The target is the flagellar assembly factor FliW from Eubacteriales.

Target sequence: MRGETMLIQTKHFGEAEIDDKKIIRFEQGIFGFEDQKEFVVLYESEAEESPFCWLQSIHETHICLPMIDPLIWFPEYQPDLADEEILKLGALDPNAISVYTVVVVPENLEEMTTNLRAPIVINLETKKGAQIVTVEEQYQIRENLYRRIKTAGEE

Starting minibinder sequence: NNFRSSEERESIEKAEEALQKIIQMVKELKDSISEKKFESLQSQIQKLQSRVEELIKNGKSSSIEALYFLLRALLYYLAELSGKKIKIFAER

The two are predicted to dock like this:
């Protein structure tokens, strides 16, 4: 009757007790990890202070992708996602969809990028997720995030 | 403008704390990484340290938040590099 939990090993937060209702199903996996079907989203702290969240595989500890809400740094981001892809997530209302973009953090922070071309899309009501390529071809897989953050800090 | 809200002071303290953690982690990694990588990290620390000092004197809230994001990104990179878990500054 109480929700079940499980223990998983996470890349950055040690052993975590996860409510099984928080597990997100990726029927097609994500790019580069197509055989990984089940993930959780982890946050470092209370949501408003954390700049990153993590897409953590529940099965493979080392598979853990940092993500951001792209609208924080790219407020103009309005990706066109094909309706049939969104419907596969069980969403009839686009407002039930959360959109994240994967970040690559290299040694030189000036080269930090985020993938605006293929966001991670999650329906939080159905707990289904997918990585979906935008209809727009102008969005970059390696959009420079560092430069965008610096520009926002100068406002 | 020398006056700061409590939110700005807390943000500055978080940025300083993040910077000190980064400095310590790089010291601990020195013998585990190449000299080139160590020098690159030290250079980035110096740049970030100068930014923190500048923002303490003259920064706006949005500049502090952007700098904090960069500091957190570097902490994430160091966690990747070391393979060790890090305790993030805020507890639940």
């Amino acid at each position: 009757m109480r929700g079940e939990t499980m223990l998983i090993q996470t890349k950055h937060f040690g052993e975590a007790e996860i409510d099984d209702k928080k597990i997100i199903r990726f029927e097609q996996g994500i790019f580069g990890f197509e055989d990984q079907k089940e993930f959780v989203v982890l946050y470092e702290s209370e949501a408003e202070e954390s700049p990153f969240c993590w897409l953590q595989s529940i099965h493979e500890t080392h598979i853990c992708l940092p993500m951001i809400d792209p609208l924080i740094w790219f407020p103009e981001y309005q990706p066109d996602l094909a309706d049939e892809e969104i419907l596969k997530l069980g969403a009839l209302d686009p407002n039930a969809i959360s959109v994240y973009t994967v970040v690559v953090v290299p040694e030189n922070l000036e080269e930090m990028t985020t993938n605006l071309r293929a966001p991670i899309v999650i329906n939080l009501e159905t707990k289904k997720g997918a990585q979906i390529v935008t209809v727009e071809e102008q969005y970059q897989i390696r959009e420079n995030l560092y430069r965008r953050i610096k520009t926002a800090g100068e406002e | 403008n020398n006056f700061r809200s409590s939110e700005e002071r807390e943000s500055i303290e978080k940025a300083e704390e993040a910077l000190q953690k980064i400095i310590q982690m790089v010291k601990e990694l020195k013998d585990s990484i190449s000299e080139k990588k160590f020098e690159s990290l030290q250079s980035q620390i110096q740049k970030l340290q100068s930014r923190v000092e500048e923002l303490i004197k003259n920064g706006k809230s949005s500049s502090i938040e952007a700098l904090y994001f960069l500091l957190r990104a570097l902490l994430y990179y160091l966690a990747e590099l070391s393979g060790k878990k890090i305790k993030i500054f805020a507890e639940r």

All structures and binding outcomes described here are computational predictions, not measurements.

## Mutant 1: A73F+E80H

The A73F+E80H double substitution is predicted to severely compromise affinity for the target. In the parent sequence, A73 on binder helix 3 rests against target F52 and M112, while binder E80 forms a salt bridge with target K11 and a hydrogen bond to target H12. The mutant cannot be placed reliably, so its contacts are unknown. A phenyl ring may not fit where a methyl group sat, but the two effects cannot be separated. Neither substitution is kept.

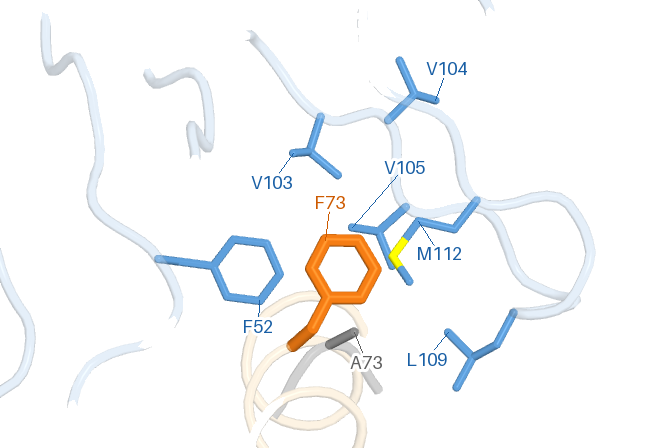
A73F superposed on the parent's pose, with the old side chain in gray, the new one in orange and target residues, including F52, V105 and M112, in blue. Each close-up shows one of several predicted models, with close polar atoms joined by dashes; the description keeps to bonds found in a majority of the models.

## Mutant 2: F69K+E80D

According to the structural model, F69K+E80D greatly decreases binding to the target. Binder F69, on helix 3, occupies a hydrophobic pocket formed by target P51, F52, I68, W73, M112, L145 and I149. No dependable binding mode emerges for the mutant. Burying a charged lysine there is probably costly, although shortening binder E80 to aspartate could also contribute. The parent sequence is retained.

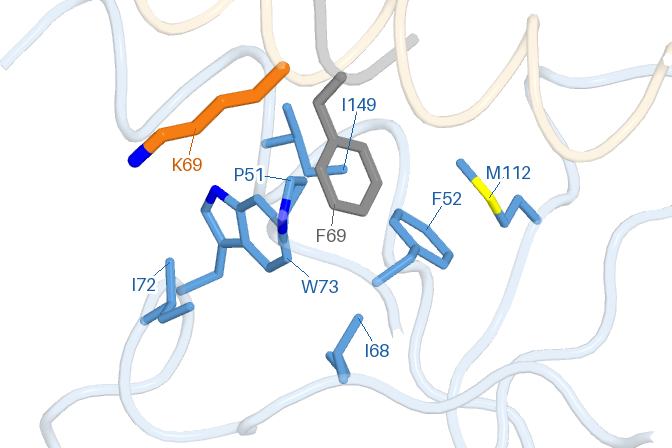
F69K, shown with target P51, F52, I68, W73, M112 and I149.

## Mutant 3: Q44H

Q44H is expected to make the binder bind the target worse. From binder helix 2, Q44 hydrogen-bonds to the backbone of target E107 and L109. Histidine instead lies against target N108. Binder K37 also loses its salt bridge to target E107, while binder K47 gains one to target E110. The flexible glutamine amide seems better suited than a rigid ring to reaching this loop's backbone, and Q44 stays.

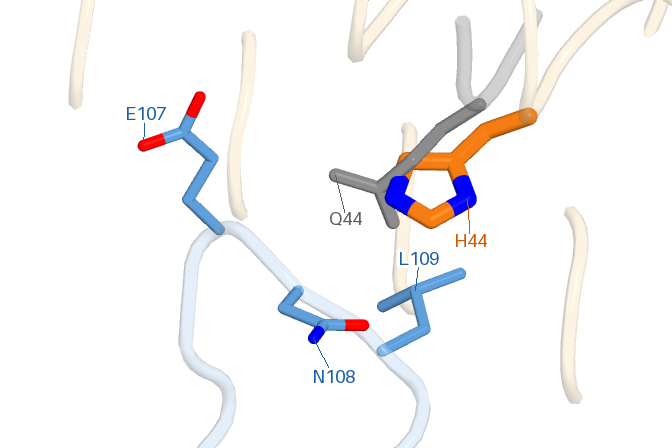
Q44H beside target E107, N108 and L109.

## Mutant 4: Y77R

The Y77R substitution compromises predicted affinity for the target. At this helix 3 position, tyrosine and arginine both contact target P106 and E107. However, hydrogen bonds from binder S40 to target E107 and from binder E80 to target H12 disappear, and a new salt bridge from binder K47 to target E110 apparently does not compensate. The aromatic ring may seat the proline-containing loop better. Y77 is retained.

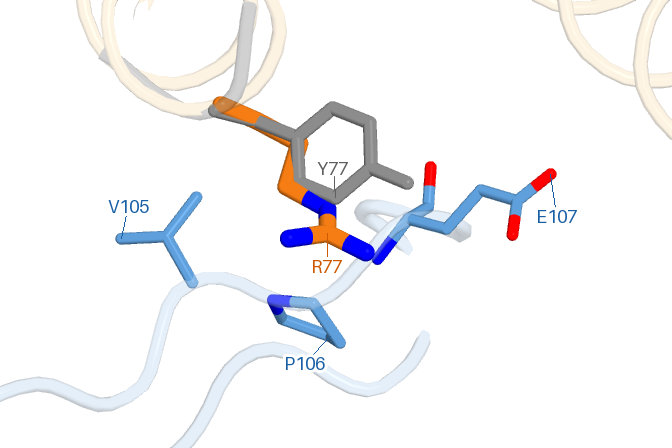
Y77R with target V105, P106 and E107.

## Mutant 5: Y77E+A79I

In the model, Y77E+A79I decreases binding to the target. Glutamate gives up the tyrosine's packing against target P106 and E107 and finds no stable partner, perhaps because E107 repels it. Binder position 79 only grazes target H12 as either alanine or isoleucine. Binder S40, Q44 and E80 lose hydrogen bonds to target E107, L109 and H12, respectively. Y77E is the likelier cause, though it is not isolated here, and both substitutions are dropped.

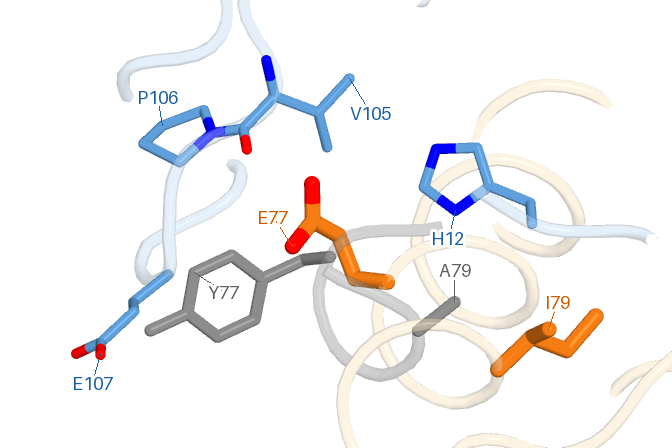
Y77E+A79I with target H12, V105, P106 and E107.

## Mutant 6: S62R

S62R is predicted to make the binder bind the target far better. The serine, on helix 3, scarcely reaches target A152 and G153. Arginine hydrogen-bonds to the backbone of target I72 and packs against target W73 and A152. Nearby, binder E65 gains contact with target W73, and binder A66 with target I149. Arginine's length and terminal hydrogen-bond donors plausibly anchor this part of the helix across a gap that serine cannot span. S62R is carried forward in the parent sequence.

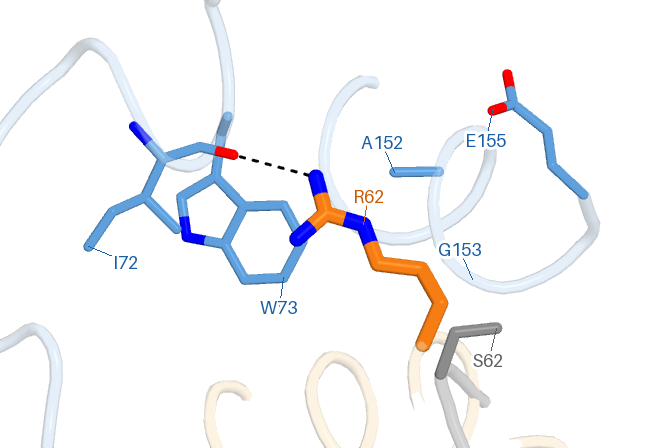
S62R with target I72, W73, A152 and G153.

## Mutant 7: R62L+K84A

The R62L+K84A pair sharply lowers computed affinity relative to the new parent sequence. Leucine lacks arginine's hydrogen bond to target I72 and contacts target K150 and G153 instead of W73 and A152. Binder loop position 84 remains marginal to target H12, although neighboring binder K85 loses its contact with that histidine. Loss of the arginine anchor is a reasonable explanation, but K84A may share responsibility. Neither is kept.

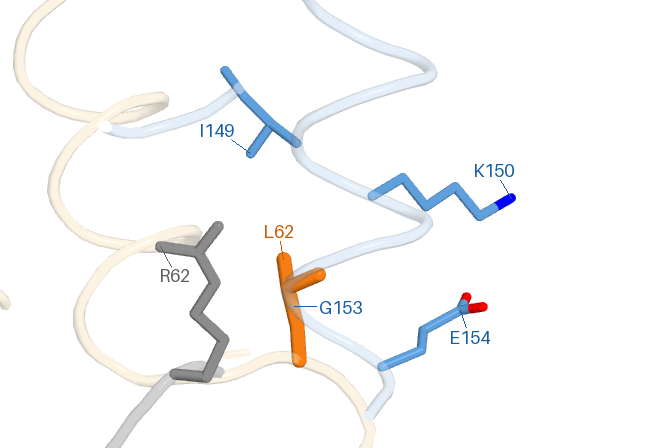
R62L, with the parent binder superposed on the new pose, near target I149, K150, G153 and E154.

## Mutant 8: Y77E

According to the structural model, Y77E alone strongly decreases binding to the target. Glutamate still touches target E107 but no longer covers target P106. Binder S40 loses its hydrogen bond to target E107, and binder Q44 loses those to the backbone of target E107 and L109. The tyrosine thus appears to hold this target loop where binder helix 2 can reach it, and it remains in the parent sequence.

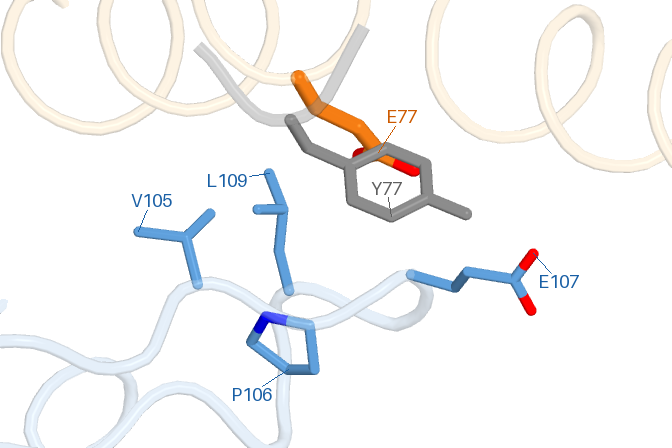
Y77E beside target V105, P106, E107 and L109.

## Mutant 9: F69L+Y77I

F69L+Y77I is expected to make the binder bind the target much worse. Binder L69 stays in the hydrophobic pocket but no longer reaches target I68 or L145. Binder I77 contacts target V105 and L109 as well as P106 and E107, yet the hydrogen bond from binder S40 to target E107 is lost, as is contact between binder A73 and target M112. Added contacts, including binder K60 with target E155, seem unable to offset these losses. Both substitutions are discarded.

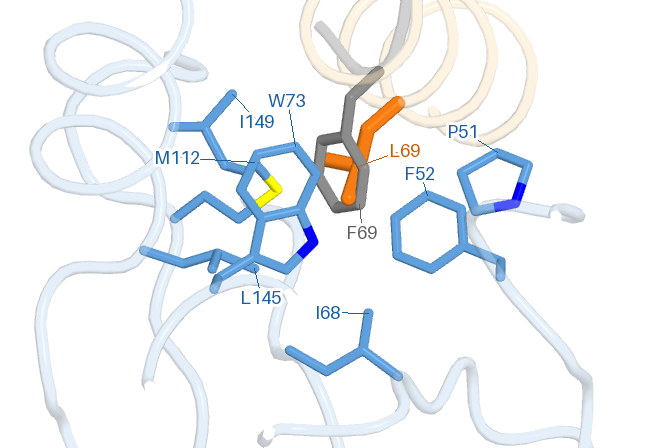
F69L from the double mutant, with target P51, F52, I68, W73, M112 and L145.

## Mutant 10: E80W

The E80W substitution is predicted to leave affinity for the target about the same. Tryptophan gives up the salt bridge to target K11, but packs against target H12 and P66 and hydrogen-bonds to H12. The new interactions may balance the lost one, suggesting that binder position 80 tolerates bulk and does not require a charge. With no clear gain, the parent sequence keeps E80.

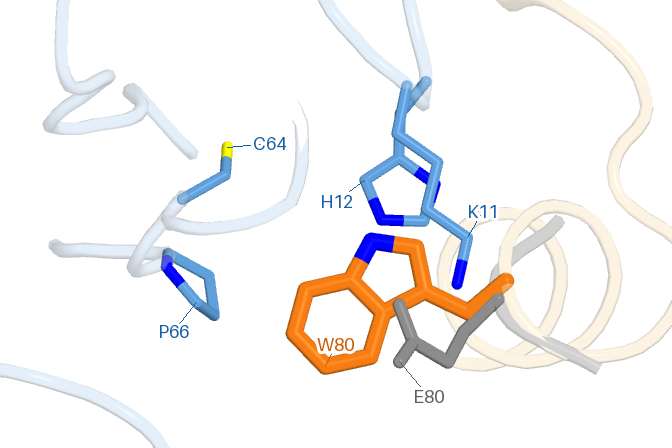
E80W with target K11, H12, C64 and P66.

## Mutant 11: F69L

In the model, F69L by itself greatly decreases binding to the target. Leucine retains contact with target P51, F52, W73 and I149 but loses I68, M112 and L145. This substitution could therefore account for the outcome of mutant 9, leaving the effect of Y77I unresolved. Hydrophobicity alone seems insufficient: the pocket apparently needs the reach and flat surface of a phenyl ring. F69 is retained.

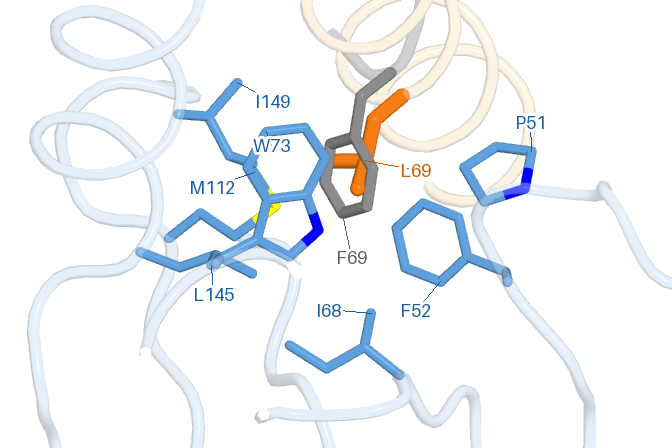
F69L among target P51, F52, I68, W73, M112, L145 and I149.

## Mutant 12: R51N+F69Y

R51N+F69Y is predicted to make the binder bind the target worse. Position 51, on binder helix 2, makes only glancing contact before and after. Binder Y69 keeps target P51, W73 and I149 and adds I72, but loses F52, I68, M112 and L145. Binder K37 and S40 also lose their polar interactions with target E107. The added hydroxyl may shift the ring within its nonpolar pocket, although a contribution from R51N is not excluded. The parent sequence is unchanged.

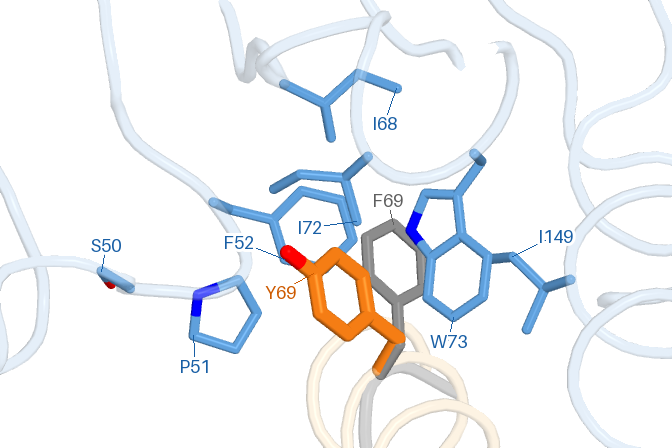
F69Y with target P51, F52, I68, I72, W73 and I149.

## Mutant 13: I86W

The I86W substitution essentially spares modelled affinity for the target. In this binder loop, either residue forms a backbone-to-backbone hydrogen bond with target H12 and rests on target F13. Tryptophan adds packing against target H12 and E44. Further along, binder F89 gains target F13 and A16, and binder A90 pairs with the backbone of target Y43, while binder I88 leaves target F13. The added contacts bring no clear predicted benefit, and I86W is not adopted.

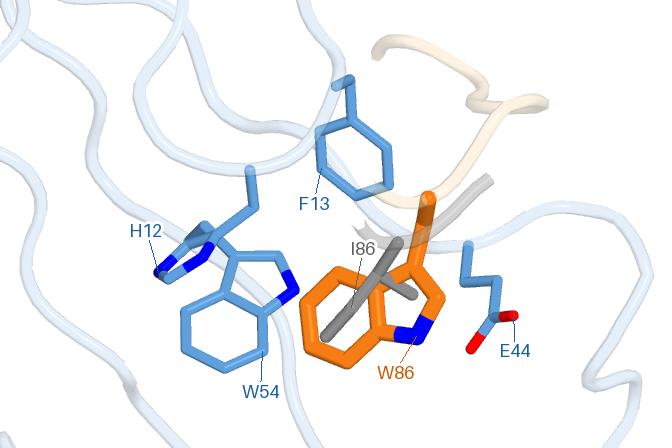
I86W with target H12, F13, E44 and W54.

## Mutant 14: R62G

According to the structural model, R62G decreases binding to the target. Glycine only skims target G153, losing the hydrogen bond to target I72 and the packing against target W73 and A152. Binder E65 also separates from target W73. This reverses several of the changes seen in mutant 6 and supports an anchoring role for the arginine, which is retained.

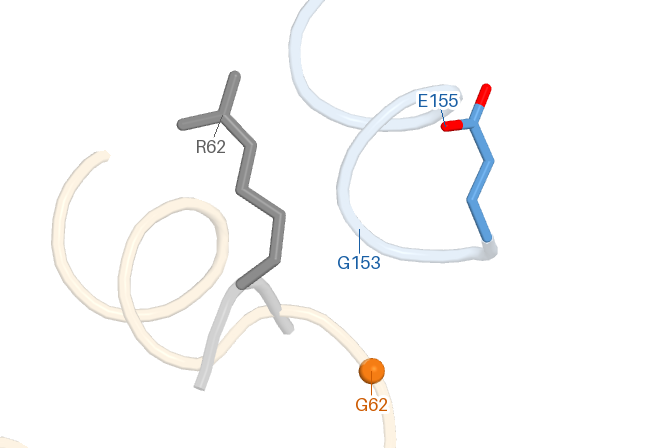
R62G, with the parent binder superposed on the new pose, near target G153 and E155.

## Mutant 15: Y76F+E80Q

Y76F+E80Q is expected to make the binder bind the target better. In the parent sequence, Y76 on helix 3 packs against target W54, whereas phenylalanine also engages target P66 and V105. Binder Q80 stays against target H12 without the salt bridge to target K11, and binder K85 shifts from target H12 to F13.

Tyrosine also reaches target P66 and V105 in the starting design, so those contacts are not unique to phenylalanine. Removing a hydroxyl and a charge may make this patch easier to bury, but neither substitution can be credited alone. Both join S62R in the parent sequence.

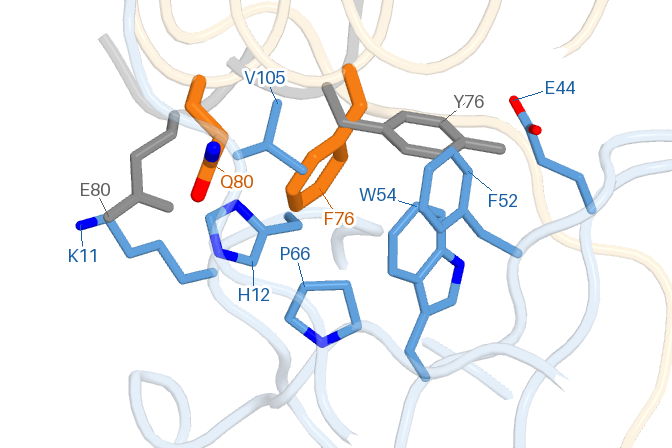
Y76F+E80Q with target K11, H12, W54, P66 and V105.

## Mutant 16: E65Q

The E65Q substitution leaves predicted affinity for the target roughly unchanged. At this helix 3 position, glutamate and glutamine both lie against target W73, suggesting that the contact does not depend on charge. A salt bridge between binder K14 and target E49 is lost with little apparent cost. The parent sequence keeps E65.

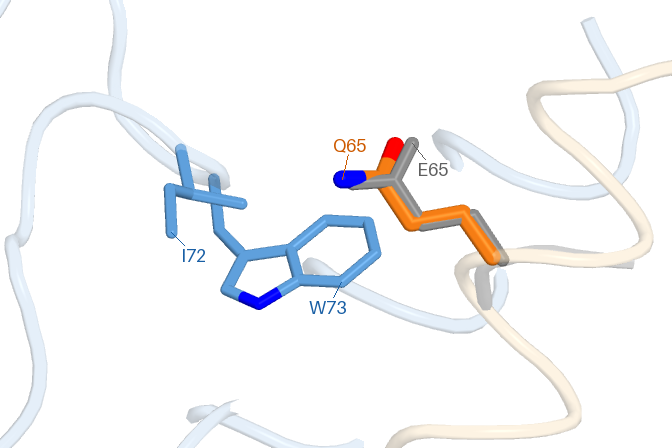
E65Q beside target I72 and W73.

## Mutant 17: A66V

In the model, A66V sharply decreases binding to the target. The alanine, on binder helix 3, sits against target W73 and I149. Valine keeps both and adds target G153, so the contacts alone do not explain the result. Its branched side chain may crowd a close fit, and it is also less favorable in a helix. A66 is retained.

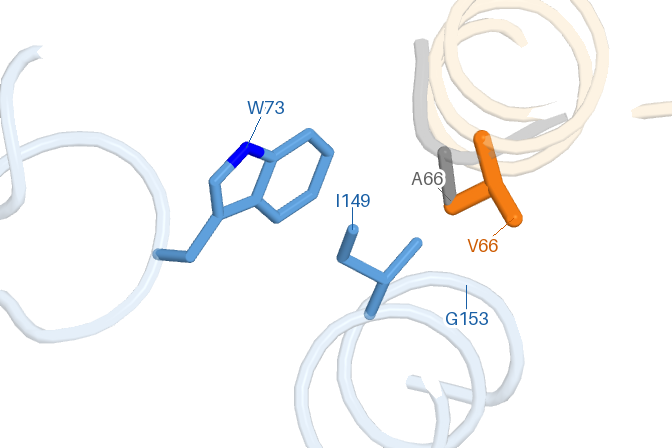
A66V with target W73, I149 and G153.

## Final design and target preferences

The best design overall is S62R+Y76F+E80Q. It has a confidently modelled interface and is predicted to bind far better than the starting design.

Final sequence: NNFRSSEERESIEKAEEALQKIIQMVKELKDSISEKKFESLQSQIQKLQSRVEELIKNGKSRSIEALYFLLRALLFYLAQLSGKKIKIFAER

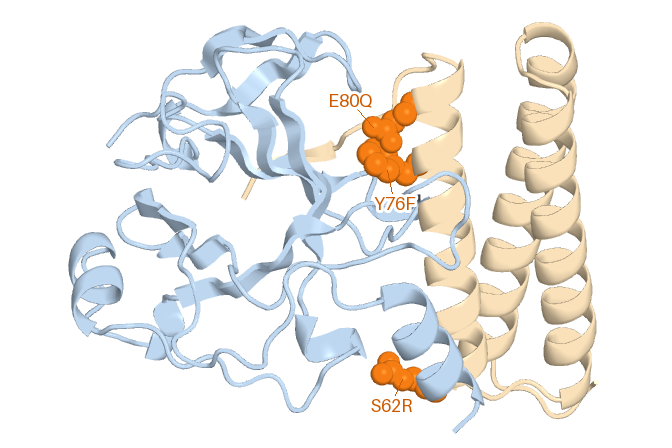
The final complex, with the target in pale blue, the binder in pale orange and the side chains of S62R+Y76F+E80Q as orange spheres.

The predictions favor an interface built on binder helix 3, with phenylalanine at position 69 filling the pocket around target F52, I68, W73 and M112. Leucine is strongly disfavored there, and double mutants carrying lysine or tyrosine also fare worse. Nearby, alanine is preferred to valine at binder position 66, and bulk at position 73 looks risky, although it is tested only in combination.

On either side of this core, the predictions favor arginine at binder position 62, reaching the backbone of target I72, and tyrosine at binder position 77, covering target P106 and E107. Binder S40 and Q44 add hydrogen bonds to the target's E107–L109 loop. Small residues at binder position 62, charged residues at 77 and histidine at 44 are best avoided.

Finally, the predictions favor binder F76 together with neutral Q80, facing target W54, P66, V105 and H12. The salt bridge to target K11 appears dispensable, and binder positions 65, 80 and 86 allow some variation. For this target, a close fit in the hydrophobic core and well-placed hydrogen bonds to the backbone appear to matter more than additional contacts at the edges.